Client: The target is thioredoxin from Alteribacillus: MENETSILLFSKEENLYEEKPYYQALLHLNKQCGNEEMNIKIVSANNNDLVKYLGIKTFPSLYVMEGKNMQSVYEGEADSFNIETFLKKNIRCEKGKEMND

The starting antibody Fv is: VH: QVQLVQSGAEVKKPGASVKVSCRASGYTFLLYLISWVRQAPGQGLEWMGWISPLEGNTDYSQKLQGRVTMTTDTSTNTVYMELRTLQSDDTAVYYCARLYATEERGYTWYEITVWGQGTTVTVSS VL: DVVMTQSPLSLPVTLGQPASISCRSSQSLVSSNGITLLNWFQQGPGQSPRRLIYKASNRASGVPDRFSGSGSGTDFTLKISRVEAEDVGVYYCMQNLQSPWTFGGGTKVEIK

A model of the two together, with the target as the first chain:
């Protein structure tokens, strides 16, 4: 299986207003990386196998995955600066164009 | 897969309004802008504007300012475009399109990446 | 508004032969940070447009190698190295440097 980076936001969608800083940080990341293929998914709190598998109890929670392996988690304050800092520390923008050739 | 599915064709009289829907699937709706582009019969493409589902803000072509309104429904992943005070030269195929945002060297721009199937609006007396 | 001018308006080509489409903008399409913001779209008969080229010379995913874009500043070219039957349709250039985004008038490619 490819080492594909994915970002999962475990969300109570009825609380979108309170969770908005998480979405804003994800939007900013998506713009900065220029990566059409960045895999960002919103996972509902309700009746989801992944919520059960990972034992998610805090919403929102932001997970960075490499394939099926969890690499890092953010569950802090809903502050877009702090969330962006977490993302920049844990996500590599590999795309791009690169390259050489 | 990423899809944009639009509502069906409309026939309108001058002075009426039309509201076209564009339902998105296969991607995270809140993280991408939706633009509208129209094409009159035998003519080229004309950009109408865009809307951000997350922020709710819009940028409308000045030519259409005052007659166009774009809105979203995040519960159904749908964007709406309403054009009011229709005239015969508003007869066109109306496309929604997903915008991909890119930032490079501090500069952000948007690119059209996926188009809907189009909605024919005919305005005739 | 940035005016985009395409030529020719109609381009009949022989199957298997090359085709070349020109697009000229009324002002430079290079952003302050050096990004050239010109795109090419293809619209087959009865179909929606699809993206072929972005940033003047980058092929979109799934676009065959026979398509290439070049140019900078105000003069741009789309080339098809060997035209196939599926390439018939209208080709549009578009600038996304500034609002309103504007399209060229289109070039209709036909097999003769």
């Amino acid at each position: 299986m490819e080492n594909e980076t994915s970002i999962l936001l475990f969300s109570k969608e009825e609380n979108l207003y309170e969770e908005k800083p998480y979405y804003q940080a994800l939007l900013h990341l998506n713009k900065q990386c220029g990566n059409e293929e960045m895999n960002i998914k919103i996972v509902s709190a309700n009746n989801n196998d992944l919520v059960k598998y990972l034992g998610i109890k805090t919403f929102p929670s932001l997970y960075v995955m490499e394939g099926k392996n969890m690499q890092s988690v953010y569950e802090g304050e809903a502050d877009s600066f702090n969330i962006e800092t977490f993302l920049k520390k844990n996500i590599r923008c590999e795309k791009g164009k690169e390259m050489n050739d | 897969q990423v899809q944009l599915v639009q509502s069906g064709a409309e026939v309108k009289k001058p002075g009426a309004s039309v509201k076209v829907s564009c339902r998105a699937s296969g991607y995270t709706f809140l993280l991408y802008l939706i633009s509208w582009v129209r094409q009159a019969p035998g003519q080229g493409l004309e950009w109408m504007g865009w809307i951000s589902p997350l922020e709710g803000n819009t940028d409308y072509s000045q030519k259409l300012q005052g007659r166009v309104t774009m809105t979203t429904d995040t519960s159904t992943n749908t964007v709406y475009m309403e054009l009011r005070t229709l005239q015969s030269d508003d007869t066109a195929v109306y496309y929604c399109a997903r915008l991909y945002a890119t930032e490079e060297r501090g500069y952000t721009w948007y690119e059209i990446t996926v188009w809907g199937q189009g909605t024919t609006v005919t305005v005739s007396s | 508004d940035v005016v985009m001018t395409q030529s020719p308006l109609s381009l009949p080509v022989t199957l298997g032969q090359p085709a070349s489409i020109s697009c000229r903008s009324s002002q430079s399409l290079v952003s302050s940070n050096g990004i050239t913001l010109l795109n090419w779209f293809q619209q087959g008969p009865g179909q929606s447009p699809r993206r072929l080229i972005y940033k003047a010379s980058n092929r979109a995913s799934g676009v065959p190698d026979r398509f290439s874009g070049s140019g900078s500043g105000t003069d741009f070219t789309l080339k098809i190295s060997r035209v196939e039957a599926e390439d018939v349709g209208v080709y549009y250039c578009m600038q996304n440097l500034q609002s309103p985004w504007t399209f060229g008038g289109g070039t209709k490619v036909e097999i003769k």

Consultant: All structures and binding effects here are computed rather than measured.

Client: Numbering each chain sequentially, what does VH Leu54 to Thr do in CDR-H2?

Consultant: The mutant is predicted to bind worse. Neither it nor the starting design can be placed reliably on the target, so contacts offer no explanation. The starting design remains the current lead.

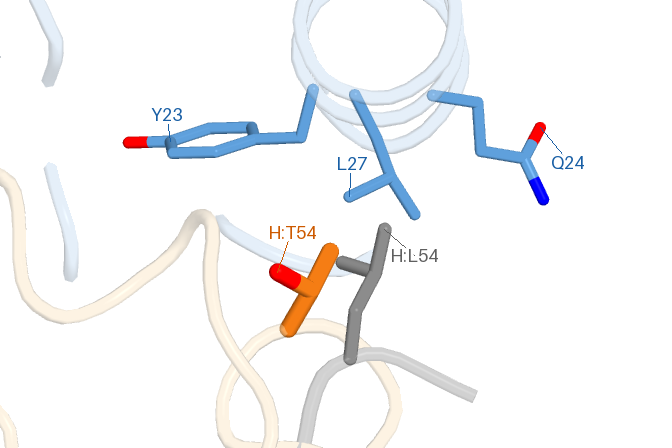
VH Leu54 to Thr near target Tyr23, Gln24 and Leu27, with the old side chain gray, the new one orange and target residues blue. These views use one predicted model apiece and draw its polar contacts as dashes; the discussion ignores those that don't recur across predictions.

Client: What about VH Thr102 to Val with VH Thr108 to Glu, both in CDR-H3?

Consultant: Computed binding goes up sharply, and this becomes the current lead. A defined pose emerges, in which VH Glu108 forms a salt bridge with the target's helical Lys31 and VH Val102 grazes the same lysine. The charge pairing plausibly anchors the loop, though neither mutation is tested alone.

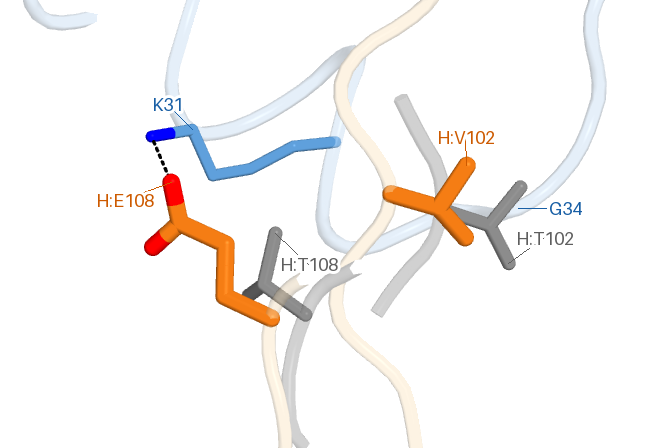
VH Thr108 to Glu and Thr102 to Val, with target Lys31 and Gly34.

Client: And VH Glu111 to Asn, further along that loop?

Consultant: Predicted binding is about the same, so it is not kept. Asn removes a like charge close to target Glu36 but makes no lasting contact. The pose shifts, adding contacts elsewhere while breaking a salt bridge from VL Arg51 to Glu36, so gains and losses may cancel.

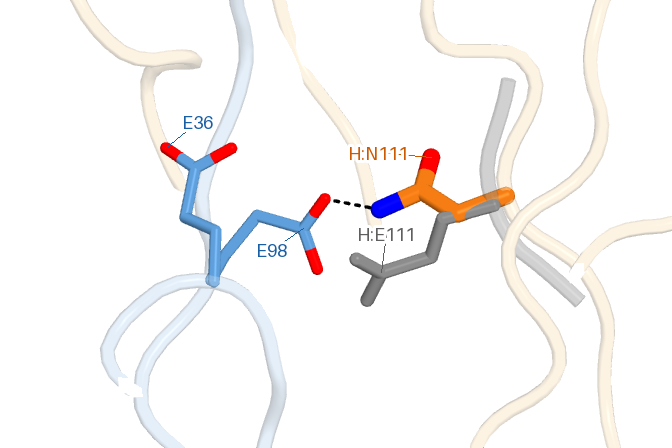
VH Glu111 to Asn, with target Glu36 and Glu98.

Client: How does VH Glu103 to Lys fare, also in CDR-H3?

Consultant: It is a much poorer predicted binder. VH Glu103 lies against target Lys31 and Gln32, hydrogen bonding to Gln32 and, backbone to backbone, to Lys31. With Lys, no reliable pose remains. A positive charge beside the target's lysine is probably repelled.

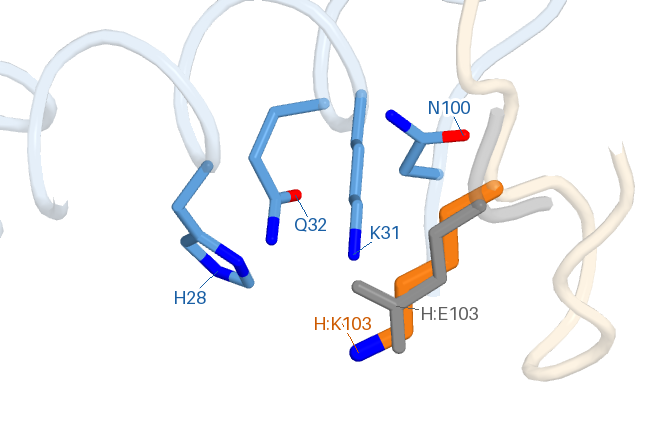
VH Glu103 to Lys, with target His28, Lys31 and Gln32.

Client: What does VH Leu54 to Tyr do?

Consultant: Computed binding drops steeply. In the current lead, VH Leu54 nestles among Lys20, Tyr23, Gln24 and Leu27 on one face of a target helix, with a backbone hydrogen bond to Lys20. Tyr keeps only Tyr23 and Leu27, and neighboring VH Glu55 loses its salt bridge to Lys20. The ring seems too bulky to sit as closely.

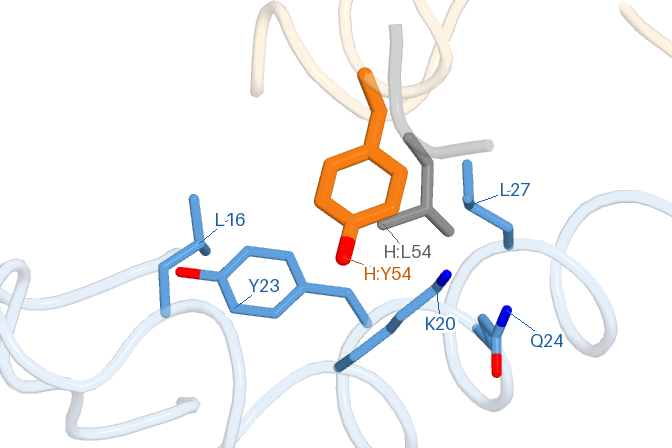
VH Leu54 to Tyr, with target Lys20, Tyr23, Gln24 and Leu27.

Client: And VH Leu54 to Gly?

Consultant: That mutant is predicted to bind far worse, and its position on the target becomes uncertain. Gly has no side chain to cover the helix face, which suggests that leucine's hydrophobic contact helps hold the complex together.

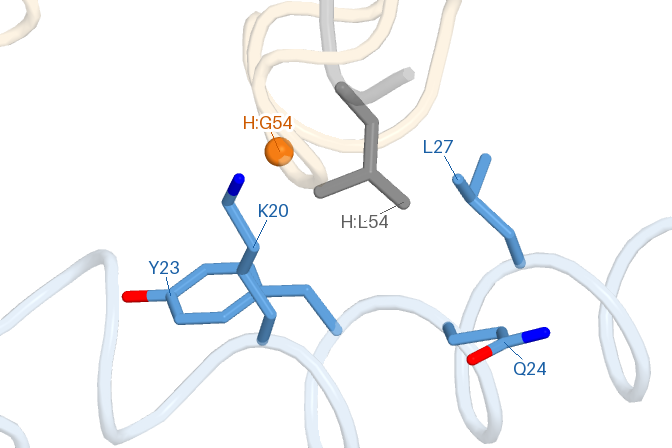
VH Leu54 to Gly, with target Lys20, Tyr23, Gln24 and Leu27.

Client: What happens with VH Thr113 to Ser in CDR-H3?

Consultant: The score is essentially level, and the current lead stands. Ser rests against target Glu36, which Thr only brushes. VH Leu31 gains contact with target Tyr23, while VH Tyr100 loses hydrogen bonds to the target backbone, perhaps an even trade.

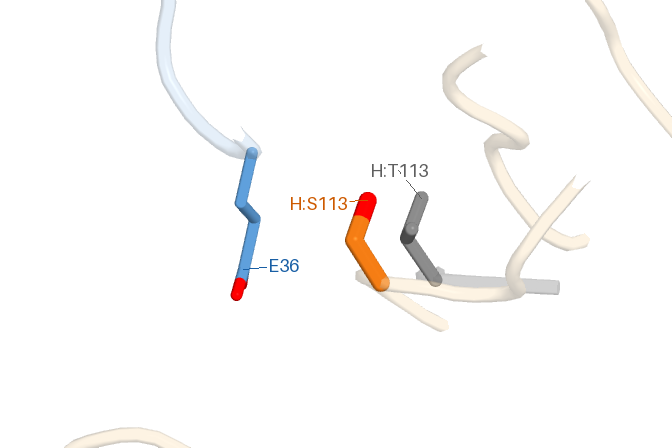
VH Thr113 to Ser, with target Glu36.

Client: What about VL Asn33 to Ser, in CDR-L1?

Consultant: This is a better predicted binder and takes over as the current lead. The contacts do not say why. Neither residue touches the target consistently, and the one change elsewhere is that VH Leu54 loses its packing with target Lys20.

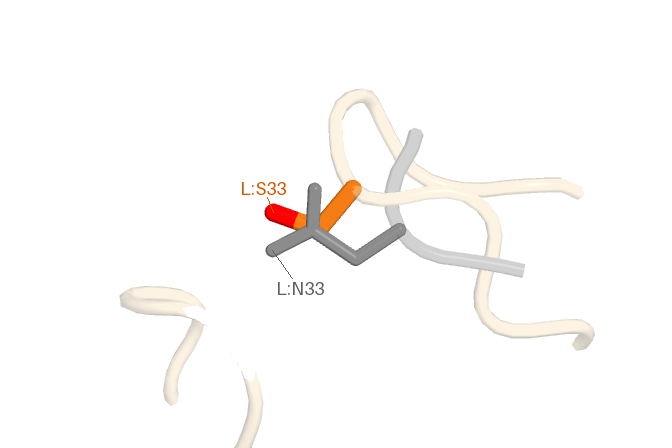
VL Asn33 to Ser, with no target residue close enough to draw.

Client: Suppose we combine VH Leu33 to Phe, VH Asn57 to Asp and VH Tyr100 to Leu, one in each CDR?

Consultant: Computed binding goes up, and all three pass into the current lead. VH Phe33 reaches target Leu27, where Leu made no stable contact, extending the hydrophobic cover of the helix. VH Asp57, like Asn, stays clear of the target. VH Leu100 gives up tyrosine's hydrogen bonds to the target backbone but still lies against Gly34 and Asn35, in a target loop.

The pose also shifts. VH Glu111 leaves the like-charged target Glu36 and joins VL Arg51 in hydrogen bonding to Asn35, and VH Leu54 regains target Lys20. No single mutation can be given the credit.

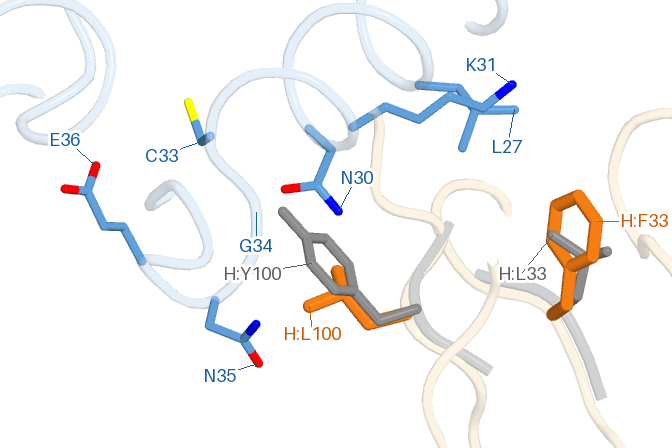
VH Tyr100 to Leu and Leu33 to Phe, with target Leu27, Asn30, Gly34 and Asn35.

Client: How about VH Tyr32 to Arg, VH Val102 to Phe and VH Glu103 to Ile?

Consultant: The mutant is far inferior by the score. In CDR-H1, VH Arg32 turns a hydrogen bond with target Glu37 into a salt bridge. VH Phe102 touches target Gly34 as Val does, and VH Ile103 keeps the backbone bond to target Lys31 but cannot hydrogen bond to Gln32. As the pose moves, VH Leu100 and Glu111 let go of the target loop. These losses may outweigh the new salt bridge, but the mutations cannot be separated.

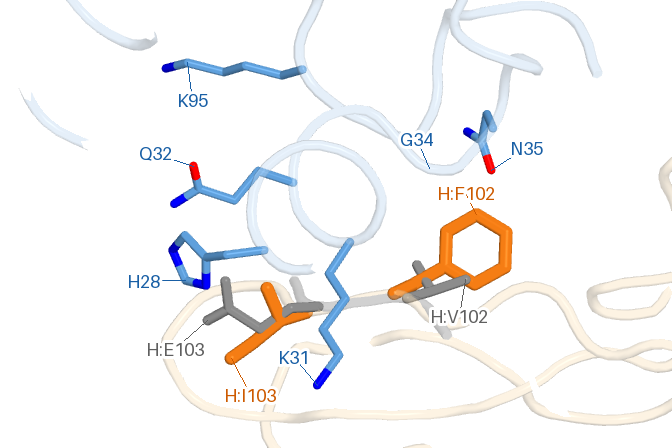
VH Glu103 to Ile and Val102 to Phe, with target Lys31, Gln32, Gly34 and Asn35.

Client: And VH Trp109 to Tyr, in CDR-H3?

Consultant: Computed binding hardly moves, and the mutation is not adopted. Neither ring makes a persistent contact with the target, which fits the lack of effect.

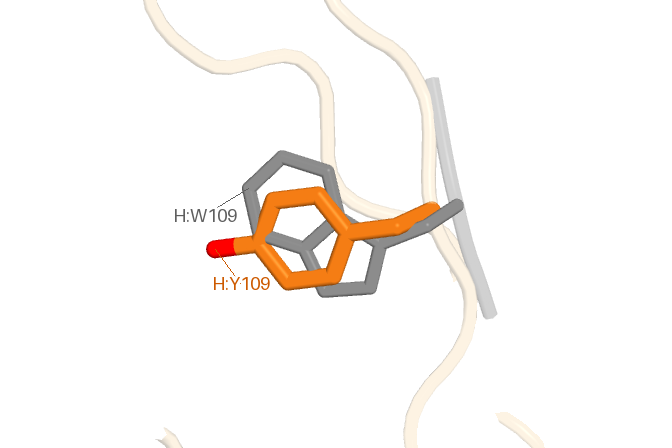
VH Trp109 to Tyr, with no target residue near enough to show.

Client: What does VH Leu100 to His do?

Consultant: It is predicted to bind about equally well, so Leu stays. His gives up target Gly34, keeps Asn35, touches Glu37 and hydrogen bonds to the backbone of Asn30. VL Lys55 replaces VL Arg51 as a partner for Asn35. This polar loop appears to accept either nonpolar packing or hydrogen bonding here.

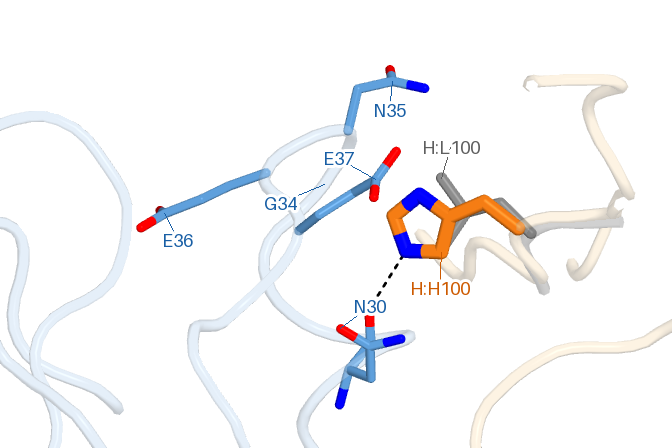
VH Leu100 to His, with target Asn30, Gly34, Asn35 and Glu37.

Client: What of VH Leu54 to Trp, VH Leu100 to Phe and VH Thr113 to Ser together?

Consultant: Computed binding falls a long way, and no dependable pose is found. The original residues meet the target's helix, its Gly34 and Asn35, and the edge of its Glu37, respectively. Ser was neutral earlier, and Trp is bulkier even than the Tyr that fared poorly at VH 54. Crowding there is a reasonable suspicion, though VH Phe100 may contribute.

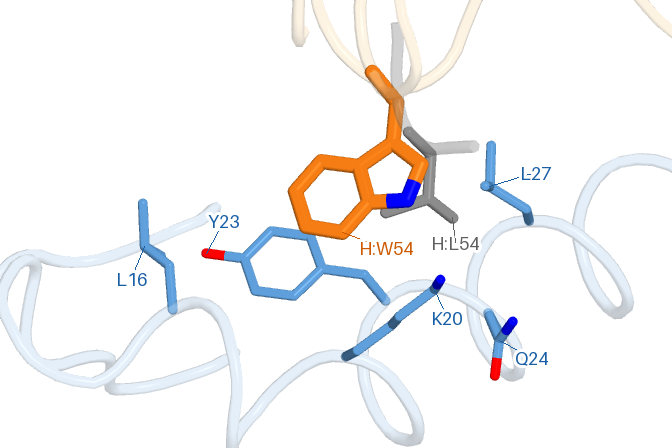
VH Leu54 to Trp, with target Lys20, Tyr23, Gln24 and Leu27.

Client: And VH Leu54 to Pro?

Consultant: It is a poorer predicted binder. Pro makes none of leucine's helix contacts, and others go too: VH Leu30 with target Leu16, VH Phe33 with target Leu27, and the VH Glu55 salt bridge to target Lys20. Its short, rigid ring probably lacks the reach and may reshape CDR-H2.

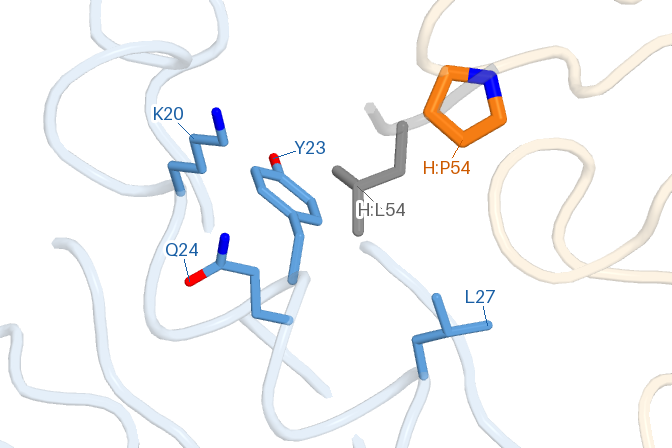
VH Leu54 to Pro, with target Lys20, Tyr23, Gln24 and Leu27.

Client: What about VH Leu54 to Asn with VH Ala101 to Trp?

Consultant: The pair is predicted to bind much worse, with no settled pose. Asn puts a polar amide on a largely hydrophobic patch. In CDR-H3, Trp replaces a small side chain lying against target Lys31, where room may be limited. Either could be responsible.

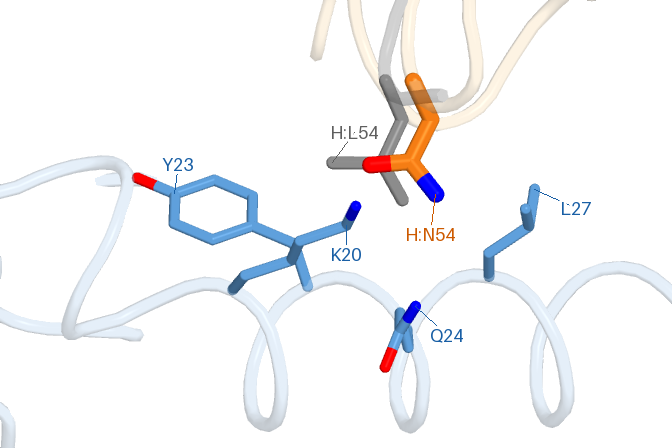
VH Leu54 to Asn, with target Lys20, Tyr23, Gln24 and Leu27.

Client: And VH Leu54 to Pro with VH Arg98 to Gly and VL Tyr54 to Asn?

Consultant: Computed binding goes down heavily, and the mutant cannot be placed with confidence. Besides the leucine, it removes the salt bridge from VH Arg98 to target Glu37 and the VL framework tyrosine that leans on target Asn35. Pro alone costs less, so one or both of the other mutations probably add to the loss.

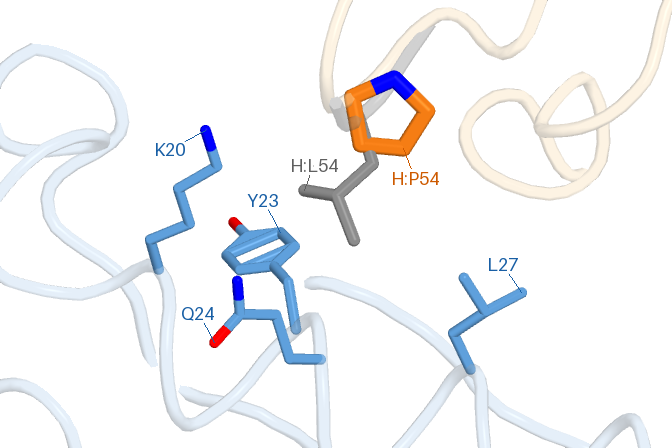
VH Leu54 to Pro, laid onto the earlier design's pose, with target Lys20, Tyr23, Gln24 and Leu27.

Client: How do VH Leu54 to Phe, VH Leu100 to Ala and VH Val102 to Leu fare?

Consultant: By the score, the mutant is greatly inferior. VH Phe54 keeps target Lys20, Tyr23 and Leu27 but misses Gln24. VH Ala100 no longer reaches the target loop, while VH Leu102 still meets Gly34. The pose shifts, and VH Leu30, Phe33 and Glu55 each lose a helix contact. That resembles the result with VH Tyr54, although the blame may be shared.

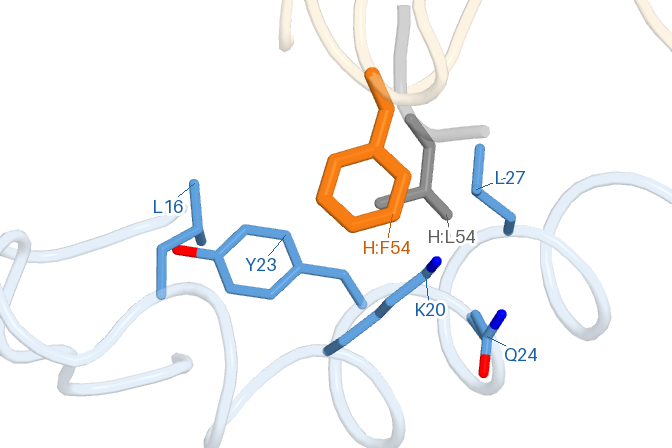
VH Leu54 to Phe, with target Leu16, Lys20, Tyr23, Gln24 and Leu27.

Client: What does VH Leu31 to Phe do in CDR-H1?

Consultant: It is predicted to bind far worse. Phe touches the same target residues as Leu: Leu26 and Leu27 on the helix and Ile40 on a strand. However, VH Thr28 loses its hold on target Ile40 and Ile42, and VH Phe33 loses Leu27. The larger ring may push its neighbors away, and a new contact between VH Tyr32 and target Glu37 does not compensate.

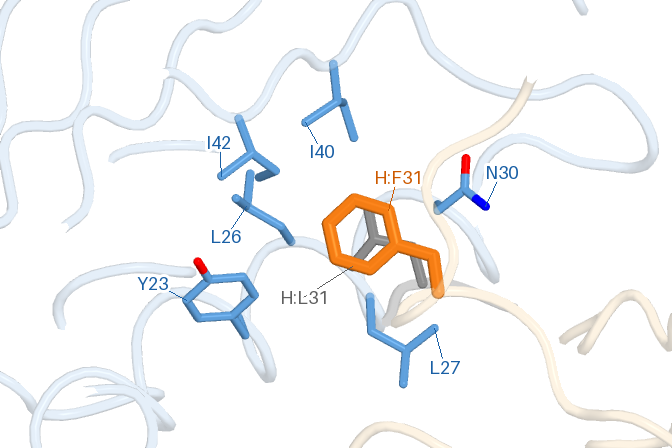
VH Leu31 to Phe, with target Leu26, Leu27, Ile40 and Ile42.

Client: Which design comes out best overall?

Consultant: The one carrying VH Phe33, Asp57, Leu100, Val102 and Glu108 with VL Ser33. It is predicted to bind far better than the start, with a confidently modelled interface. Its sequence is: VH: QVQLVQSGAEVKKPGASVKVSCRASGYTFLLYFISWVRQAPGQGLEWMGWISPLEGDTDYSQKLQGRVTMTTDTSTNTVYMELRTLQSDDTAVYYCARLLAVEERGYEWYEITVWGQGTTVTVSS VL: DVVMTQSPLSLPVTLGQPASISCRSSQSLVSSSGITLLNWFQQGPGQSPRRLIYKASNRASGVPDRFSGSGSGTDFTLKISRVEAEDVGVYYCMQNLQSPWTFGGGTKVEIK

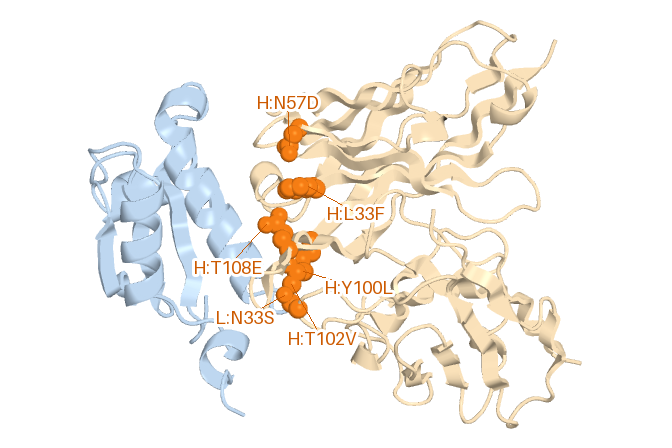
The final complex, with the target pale blue, the binder pale orange and side chains that differ from the start as orange spheres.

Client: So what does this target want from a binder?

Consultant: The predictions favor closely fitted hydrophobic side chains over the target's Leu16, Tyr23, Leu26, Leu27 and Ile40, supplied by VH Leu30, Leu31, Phe33 and Leu54. Leucine is preferred at VH 31 and 54 over every replacement tried. At the edges of this patch, VH Thr28 hydrogen bonds to the target's Ile40 backbone and acidic VH Glu55 pairs with its Lys20.

Around target Lys31 and Gln32, they favor the acidic VH Glu103 and Glu108, alongside compact VH Ala101 and Val102. The target loop takes polar partners: VH Arg98 and Tyr32 for Glu37, and VH Glu111 and VL Arg51 for Asn35, with VL Tyr54 resting beside them. VH 100 accepts Leu or His, and conservative swaps at VH 109 and 113 matter little.

The predictions argue against aromatic rings at VH 31 and 54, shortening VH 54, and a positive charge at VH 103. They also favor checking the neighbors of any mutation, since a side chain can keep its own contacts while those around it are lost.